Mutating a minibinder against a bacterial rubrerythrin domain

The target is a bacterial rubrerythrin diiron-binding domain-containing protein.

Target sequence: MTTDNERESLAATFERHADEEGKILAEYRTLAEKMGDSDAGFLVDQILTEEEMHHLLLRTMAKWLRERPSGAGRTIPAQANRDELLRLTQTLRRHEQETINACRSLKAGLPGDDGDLLTTLLDAMALDSEKHHRLLQAVEGMLKP

Starting binder sequence: ESEILRKLKAHKANLEDGLEDLRKMKALVGDGSMLGFLTKLLIMEEKSQIKIVNFMIKRAEKREREREREQ

Here is the predicted structure of the unmutated complex.
Amino acid sequence: MTTDNERESLAATFERHADEEGKILAEYRTLAEKMGDSDAGFLVDQILTEEEMHHLLLRTMAKWLRERPSGAGRTIPAQANRDELLRLTQTLRRHEQETINACRSLKAGLPGDDGDLLTTLLDAMALDSEKHHRLLQAVEGMLKP
Amino acid sequence: ESEILRKLKAHKANLEDGLEDLRKMKALVGDGSMLGFLTKLLIMEEKSQIKIVNFMIKRAEKREREREREQ
């Protein structure tokens, strides 16, 4: 489907974006330090954390694109570890659903004087937990025969 | 305690339980695998959610102290 040339070009693109984000991370870190212990500083800290995860993801995808043609098949965990990993994954999926439900319940009960900031944070947490639930669904699929 | 503060503390406890489960998963998964990467990412995100809940708890506690002074 994708040629070796196309995989290398895509991997190089991910690496260039990761390099650019590394420079942006330094700027976010400086901004967070200047804002200190303020509401805006807390929000910038959360953005910095997301950018660090995005940077790691880009580097990892480039690595996977370059290493897949080496002929290595998918690595499947040992059977004993797979069963325990599956149980943990299923427990974690339930936890993420509980987090989504908690965010919605908390949002509905918010007092009006802090509603915009706390609503924003609860919305962000619910979105992250939906992402985690989807990632864990993929993990569970990898662990099942 | 207000209902909001109680719910926030309960949610924090749930997130901490999730973090413990993720650490168990990390101990079982080898480095350099897709599962190892996903577990590392999930741990980073769980810690971020705990920070957000702690921020909200601090604000809820401050509001309770201010409300009590106004009475």

All structures and binding effects described here are computed predictions, and none has been measured.

The binder containing isoleucine in place of Leu15, phenylalanine in place of Leu38, arginine in place of Gln49 and tyrosine in place of Phe55 is predicted to bind about as tightly as the starting design. On the second helix, Arg49 gives up glutamine's hydrogen bond to the backbone of target Met125 but pairs with target Glu96 and bonds to His132. Tyr55 adds a hydrogen bond to target Asp39, while the other two mutations change little. The new polar contacts bring no net benefit, and the starting design remains the baseline.

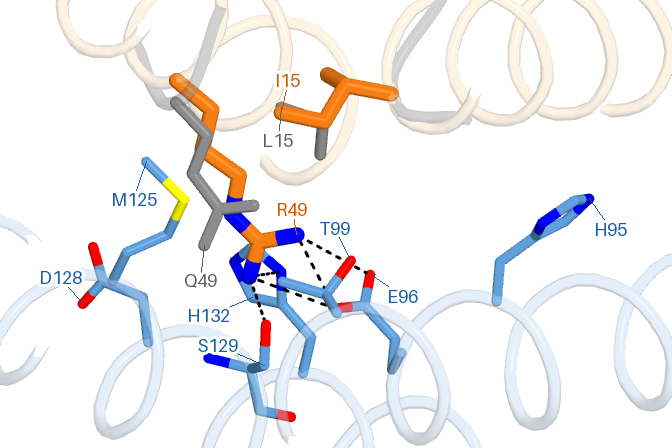
Arginine in place of Gln49 and isoleucine in place of Leu15 near target Glu96, Met125 and His132, with old side chains gray, new ones orange and target residues blue. Throughout, dashed lines are the polar contacts of just the one model drawn; only those that persist from model to model count as bonds in the text.

Here phenylalanine in place of Leu38 is examined alone. Predicted binding is essentially unaffected. The ring rests on target Val139 and Met142 just as leucine does, so the extra bulk finds no new partner. Leucine stays.

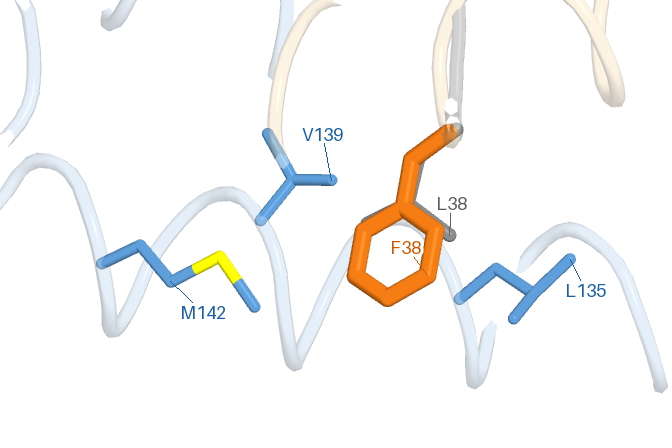
Phenylalanine in place of Leu38, beside target Leu135, Val139 and Met142.

The mutant with phenylalanine in place of Ile4 gains a great deal of predicted affinity. Near the start of the first helix, isoleucine lies only against target Gly109, whereas the longer ring reaches target Leu106, Leu110 and Leu118. Covering this nonpolar cluster probably explains the gain. This mutant becomes the baseline.

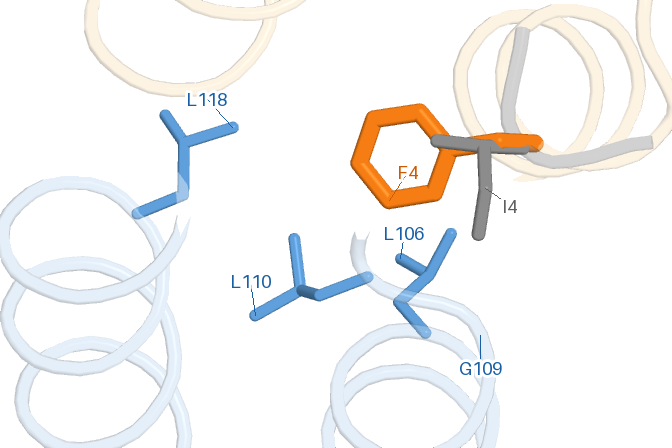
Phenylalanine in place of Ile4, with target Leu106, Gly109, Leu110 and Leu118.

The sequence containing arginine in place of Lys7, tyrosine in place of Leu8, alanine in place of Leu38 and glycine in place of Arg63 is predicted to bind more loosely. Arg7 and Tyr8 retain the old contacts around target Leu106, but nearby binder Phe4 loses touch with target Leu106 and Leu118. Ala38 is too short to reach target Met142, and Gly63 forfeits a salt bridge to target Asp114. Any of these losses could matter, and the baseline stands.

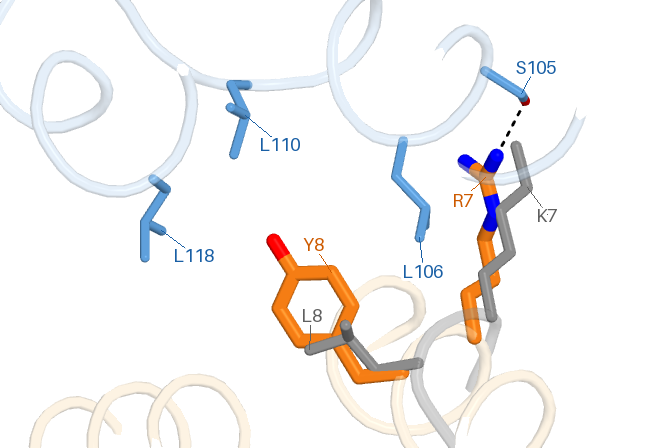
Arginine in place of Lys7 and tyrosine in place of Leu8, near target Ser105, Leu106, Leu110 and Leu118.

Isoleucine in place of Lys7 is examined with lysine in place of Glu45. The pair diminishes predicted binding. Ile7 still touches target Leu106 but cannot hydrogen-bond to Ser105. Binder position 45 faces mixed charges: glutamate pairs with target Lys131 and bonds to His132, despite acidic Glu50 and Asp128 nearby. Lysine pairs with target Glu50 instead, but loses the histidine bond and sits near the like charge of Lys131. The reversal seems to trade one repulsion for another, and neither mutation is kept.

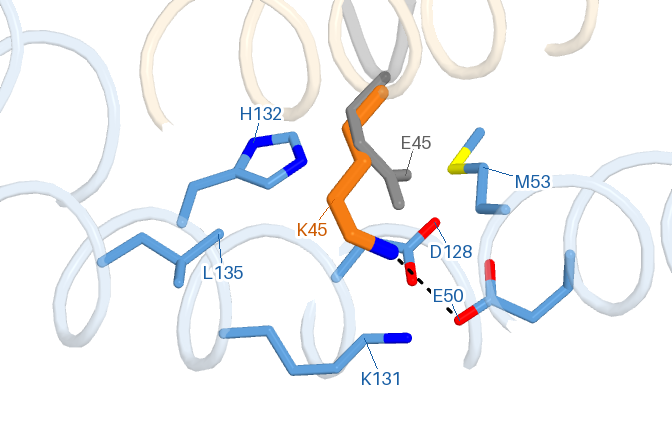
Lysine in place of Glu45, among target Glu50, Asp128, Lys131 and His132.

The mutant with asparagine in place of Lys7, tyrosine in place of Leu28, and tryptophan in place of both Lys51 and Phe55 loses predicted affinity. Tyr28 spreads onto target Asn81 and Leu88, Trp51 settles against target Phe42 and Gln46, and Trp55 keeps its predecessor's partners. However, Asn7 drops the bond to target Ser105 and only grazes Leu106, and binder Phe4 again leaves target Leu118. These losses may outweigh the added packing. The baseline is unchanged.

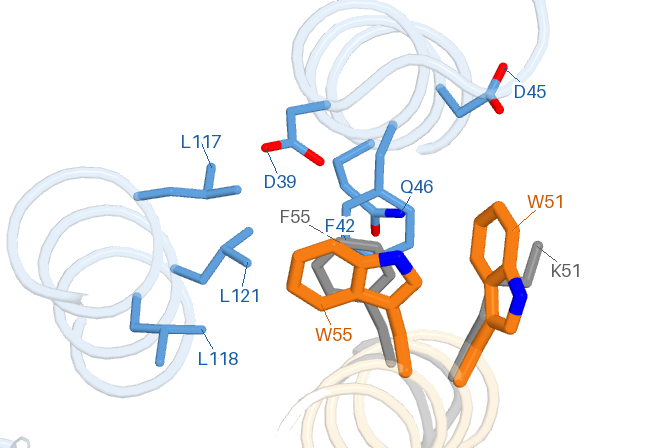
Tryptophan in place of both Phe55 and Lys51, near target Phe42, Gln46, Leu117 and Leu121.

The binder containing arginine in place of Met25 and isoleucine in place of Leu28 is expected to hold the target more loosely. Methionine, late in the first helix, lies on target Leu85 and Leu88. Arginine exchanges that packing for a hydrogen bond to target Thr89, and binder Asp21 and Lys24 also lose contact with target Leu88. Since Ile28 keeps leucine's partners, a charge on this greasy patch is the likelier cause. Both mutations are dropped.

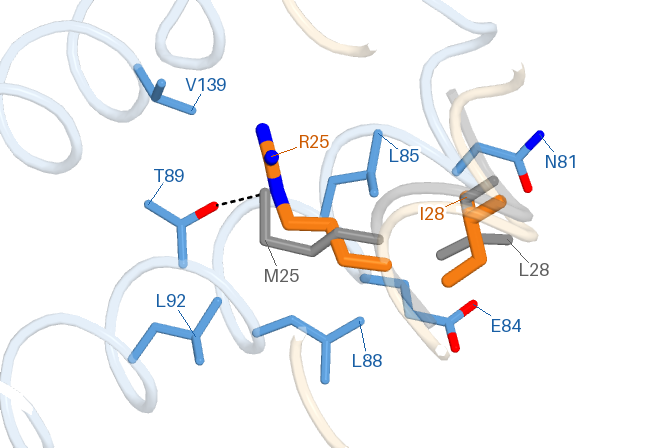
Arginine in place of Met25 and isoleucine in place of Leu28, near target Glu84, Leu85, Leu88 and Thr89.

Next come leucine in place of Phe37, alanine in place of Leu38, isoleucine in place of Gln49 and methionine in place of Lys51. Together they weaken modelled binding. Leu37 no longer reaches target Leu56 or Leu57, and Ala38 and binder Met34 both lose target Met142. Ile49 cannot make glutamine's hydrogen bonds to target Met125 and Ser129, while Met51 is peripheral, as lysine is. The blame cannot be divided, and the baseline holds.

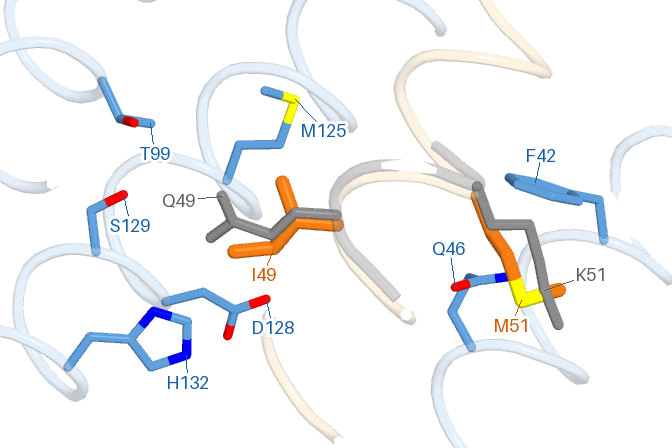
Isoleucine in place of Gln49 and methionine in place of Lys51, with target Phe42, Met125 and Ser129.

The mutant with methionine in place of Phe37 roughly keeps its predicted affinity. Like leucine at this position, methionine retains target Thr60 and lets go of Leu56 and Leu57. Those contacts therefore seem dispensable, which points to the other mutations in the previous mutant. With nothing gained, phenylalanine stays.

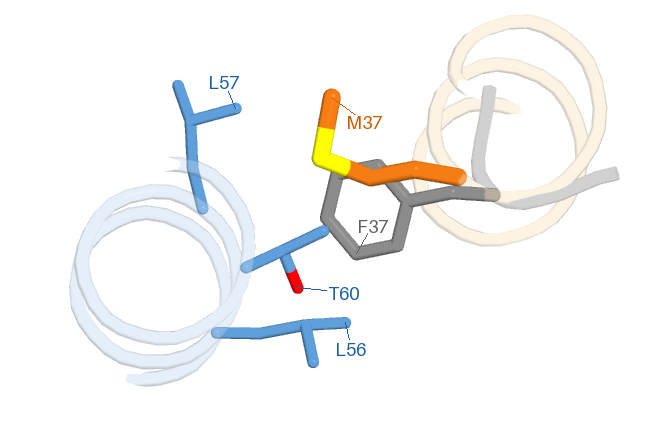
Methionine in place of Phe37, beside target Leu56, Leu57 and Thr60.

The sequence containing isoleucine in place of Leu8 and alanine in place of Gly18 is predicted to bind more tightly. Ile8 touches target Leu106 as leucine does. Midway along the first helix, glycine only brushes target Leu92, whereas alanine's methyl group meets target His95, although binder Asn14 loses its hydrogen bond to that histidine. Alanine also favors a helix more than glycine does, making it a plausible but unproven source of the gain. Both mutations enter the baseline.

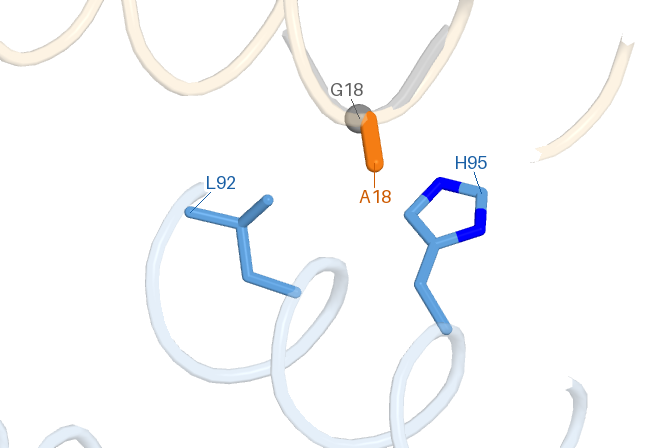
Alanine in place of Gly18, near target Leu92 and His95.

Here glycine in place of Asp21 is examined with leucine in place of Arg59. Predicted binding is diminished. Gly21 retains little of aspartate's contact with target Leu88 and Leu92. Late in the second helix, Leu59 packs against target Leu117 and Leu118 but sacrifices arginine's salt bridges to target Asp39 and Asp114. That acidic pair may need a positive partner, though the two mutations are not separated. Neither is carried forward.

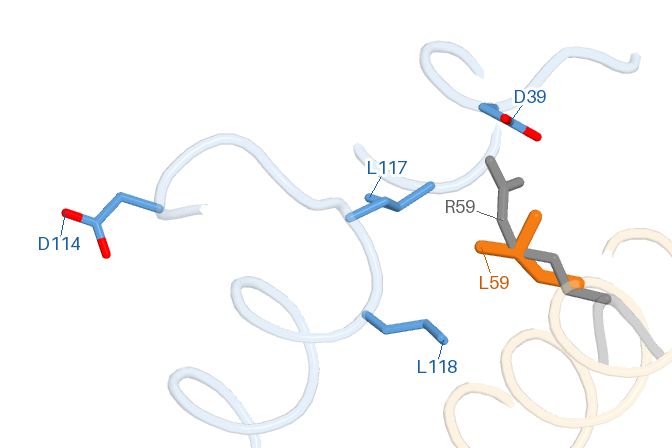
Leucine in place of Arg59, with target Asp39, Asp114, Leu117 and Leu118.

The mutant with tyrosine in place of His11 and tryptophan in place of Leu22 loses a great deal of predicted affinity. Both residues add contacts: Tyr11 bonds to target Thr99 and reaches Met125, and Trp22 extends beyond target Leu92 to Leu136. Yet binder Met25 slips off target Leu85, and binder Gln49 loses its bond to the backbone of target Met125. One or both rings may be too large for a closely fitting interface. The baseline stands.

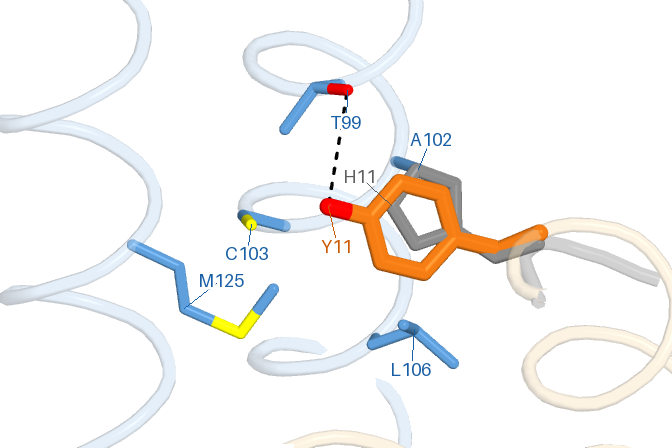
Tyrosine in place of His11, among target Thr99, Ala102 and Met125.

The binder containing lysine in place of Gly32 is predicted to bind more loosely. Neither residue makes lasting contact with the target, so the interface offers no explanation. The position lies in the loop between the binder's helices, where glycine may allow a turn that lysine makes less easily. Glycine is retained.

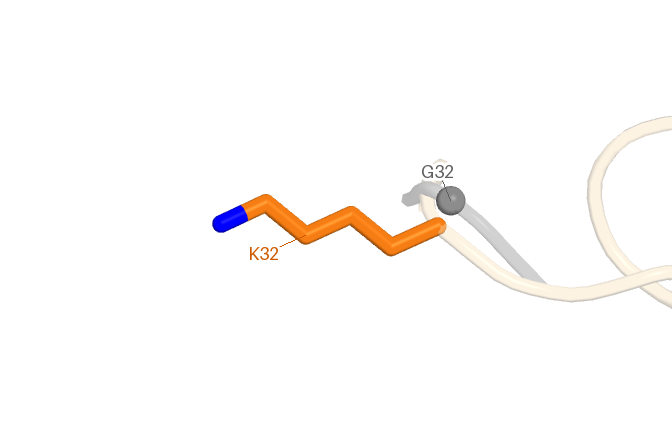
Lysine in place of Gly32, with no target residue close enough to be drawn.

Isoleucine in place of Leu35, valine in place of Leu38, lysine in place of Leu41 and aspartate in place of Glu45 are examined together. Modelled binding is largely unaffected. Around target Val139, Ile35 picks up Met142 and Leu143 as Val38 gives up Met142, a possible compensation. Lys41 brings a like charge near target Lys131, and the shorter Asp45 loses the salt bridge to that lysine but keeps the bond to target His132. The salt bridge thus appears inessential. The baseline does not change.

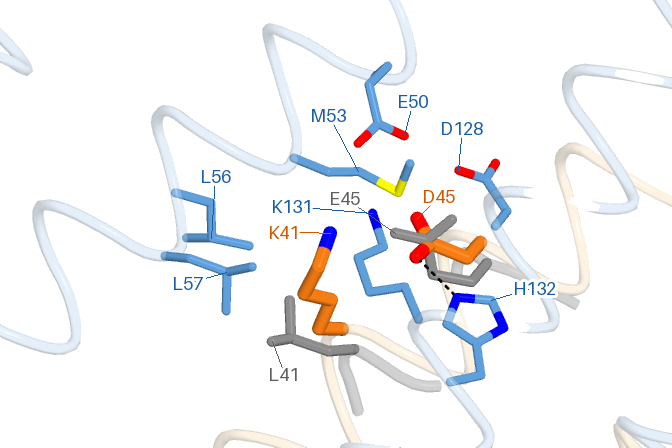
Aspartate in place of Glu45 and lysine in place of Leu41, near target Glu50, Met53, Lys131 and His132.

The mutant with leucine in place of His11, glycine in place of Asp21, tyrosine in place of Leu41 and asparagine in place of Ser48 gains predicted affinity. Leu11 covers target Thr99 and Ala102 as histidine does, but with a compact nonpolar group. Tyr41 lies against target Met53 and Leu135, where leucine makes only glancing contact. Asn48 preserves the hydrogen bond to target Gln46 and adds contact with Thr49. Elsewhere, binder Asn14 regains its bond to target His95, and binder Lys51 pairs with target Asp45. No single mutation can be credited, but Gly21 is tolerated here, which casts more suspicion on the earlier loss of Arg59. All four join the baseline.

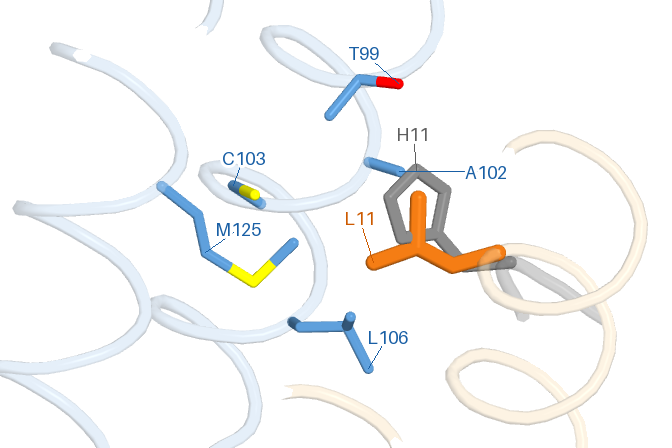
Leucine in place of His11, among target Thr99, Ala102, Leu106 and Met125.

The sequence containing leucine in place of Gly21 binds with about the same predicted tightness. Leucine rests on target Leu88, Thr91 and Leu92, a surface glycine hardly reaches. The contacts do not explain why covering it brings no benefit, and glycine stays.

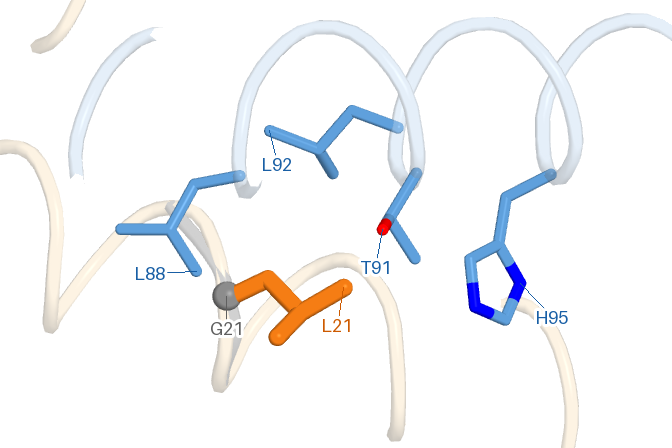
Leucine in place of Gly21, beside target Leu88, Thr91 and Leu92.

The best design carries Phe4, Ile8, Leu11, Ala18, Gly21, Tyr41 and Asn48. It is predicted to bind far better than the starting binder, with a confidently modelled interface.

Final binder sequence: ESEFLRKIKALKANLEDALEGLRKMKALVGDGSMLGFLTKYLIMEEKNQIKIVNFMIKRAEKREREREREQ

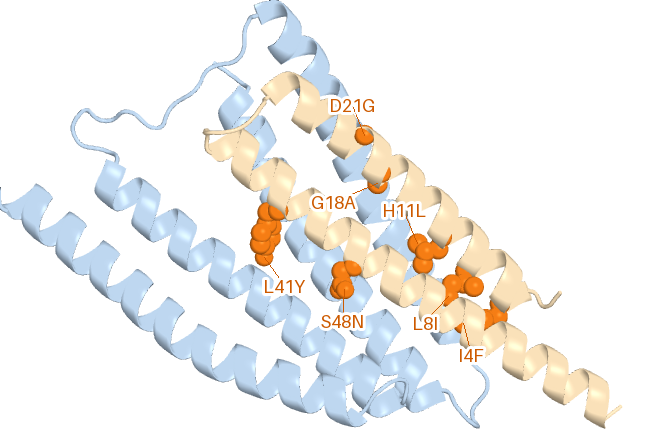
The final complex, with the target pale blue, the binder pale orange and side chains that differ from the start as orange spheres.

On the binder's first helix, the predictions most clearly favor an aromatic residue at position 4, against target Leu106, Leu110 and Leu118. With less certainty, because these positions change only in combination, they favor lysine at 7 for target Ser105, moderate nonpolar residues at 8, 11 and 22, alanine at 18 against target His95, and methionine at 25 on target Leu85 and Leu88. The loop prefers glycine to lysine at 32.

On the second helix, the favored pattern is a nonpolar residue larger than alanine at 38, tyrosine at 41, an acid at 45 that bonds to target His132, hydrogen-bonding side chains at 48 and 49, and arginine at 59 for target Asp39 and Asp114. The unmutated Ile52 and Met56, together with Phe55, cover the nonpolar surface around target Phe42, Leu121 and Met125. Binder positions 21 and 37 tolerate some variety. The predictions argue against a charge at 25, large rings at 11 and 22 together, and added contacts that come at the expense of those already in place.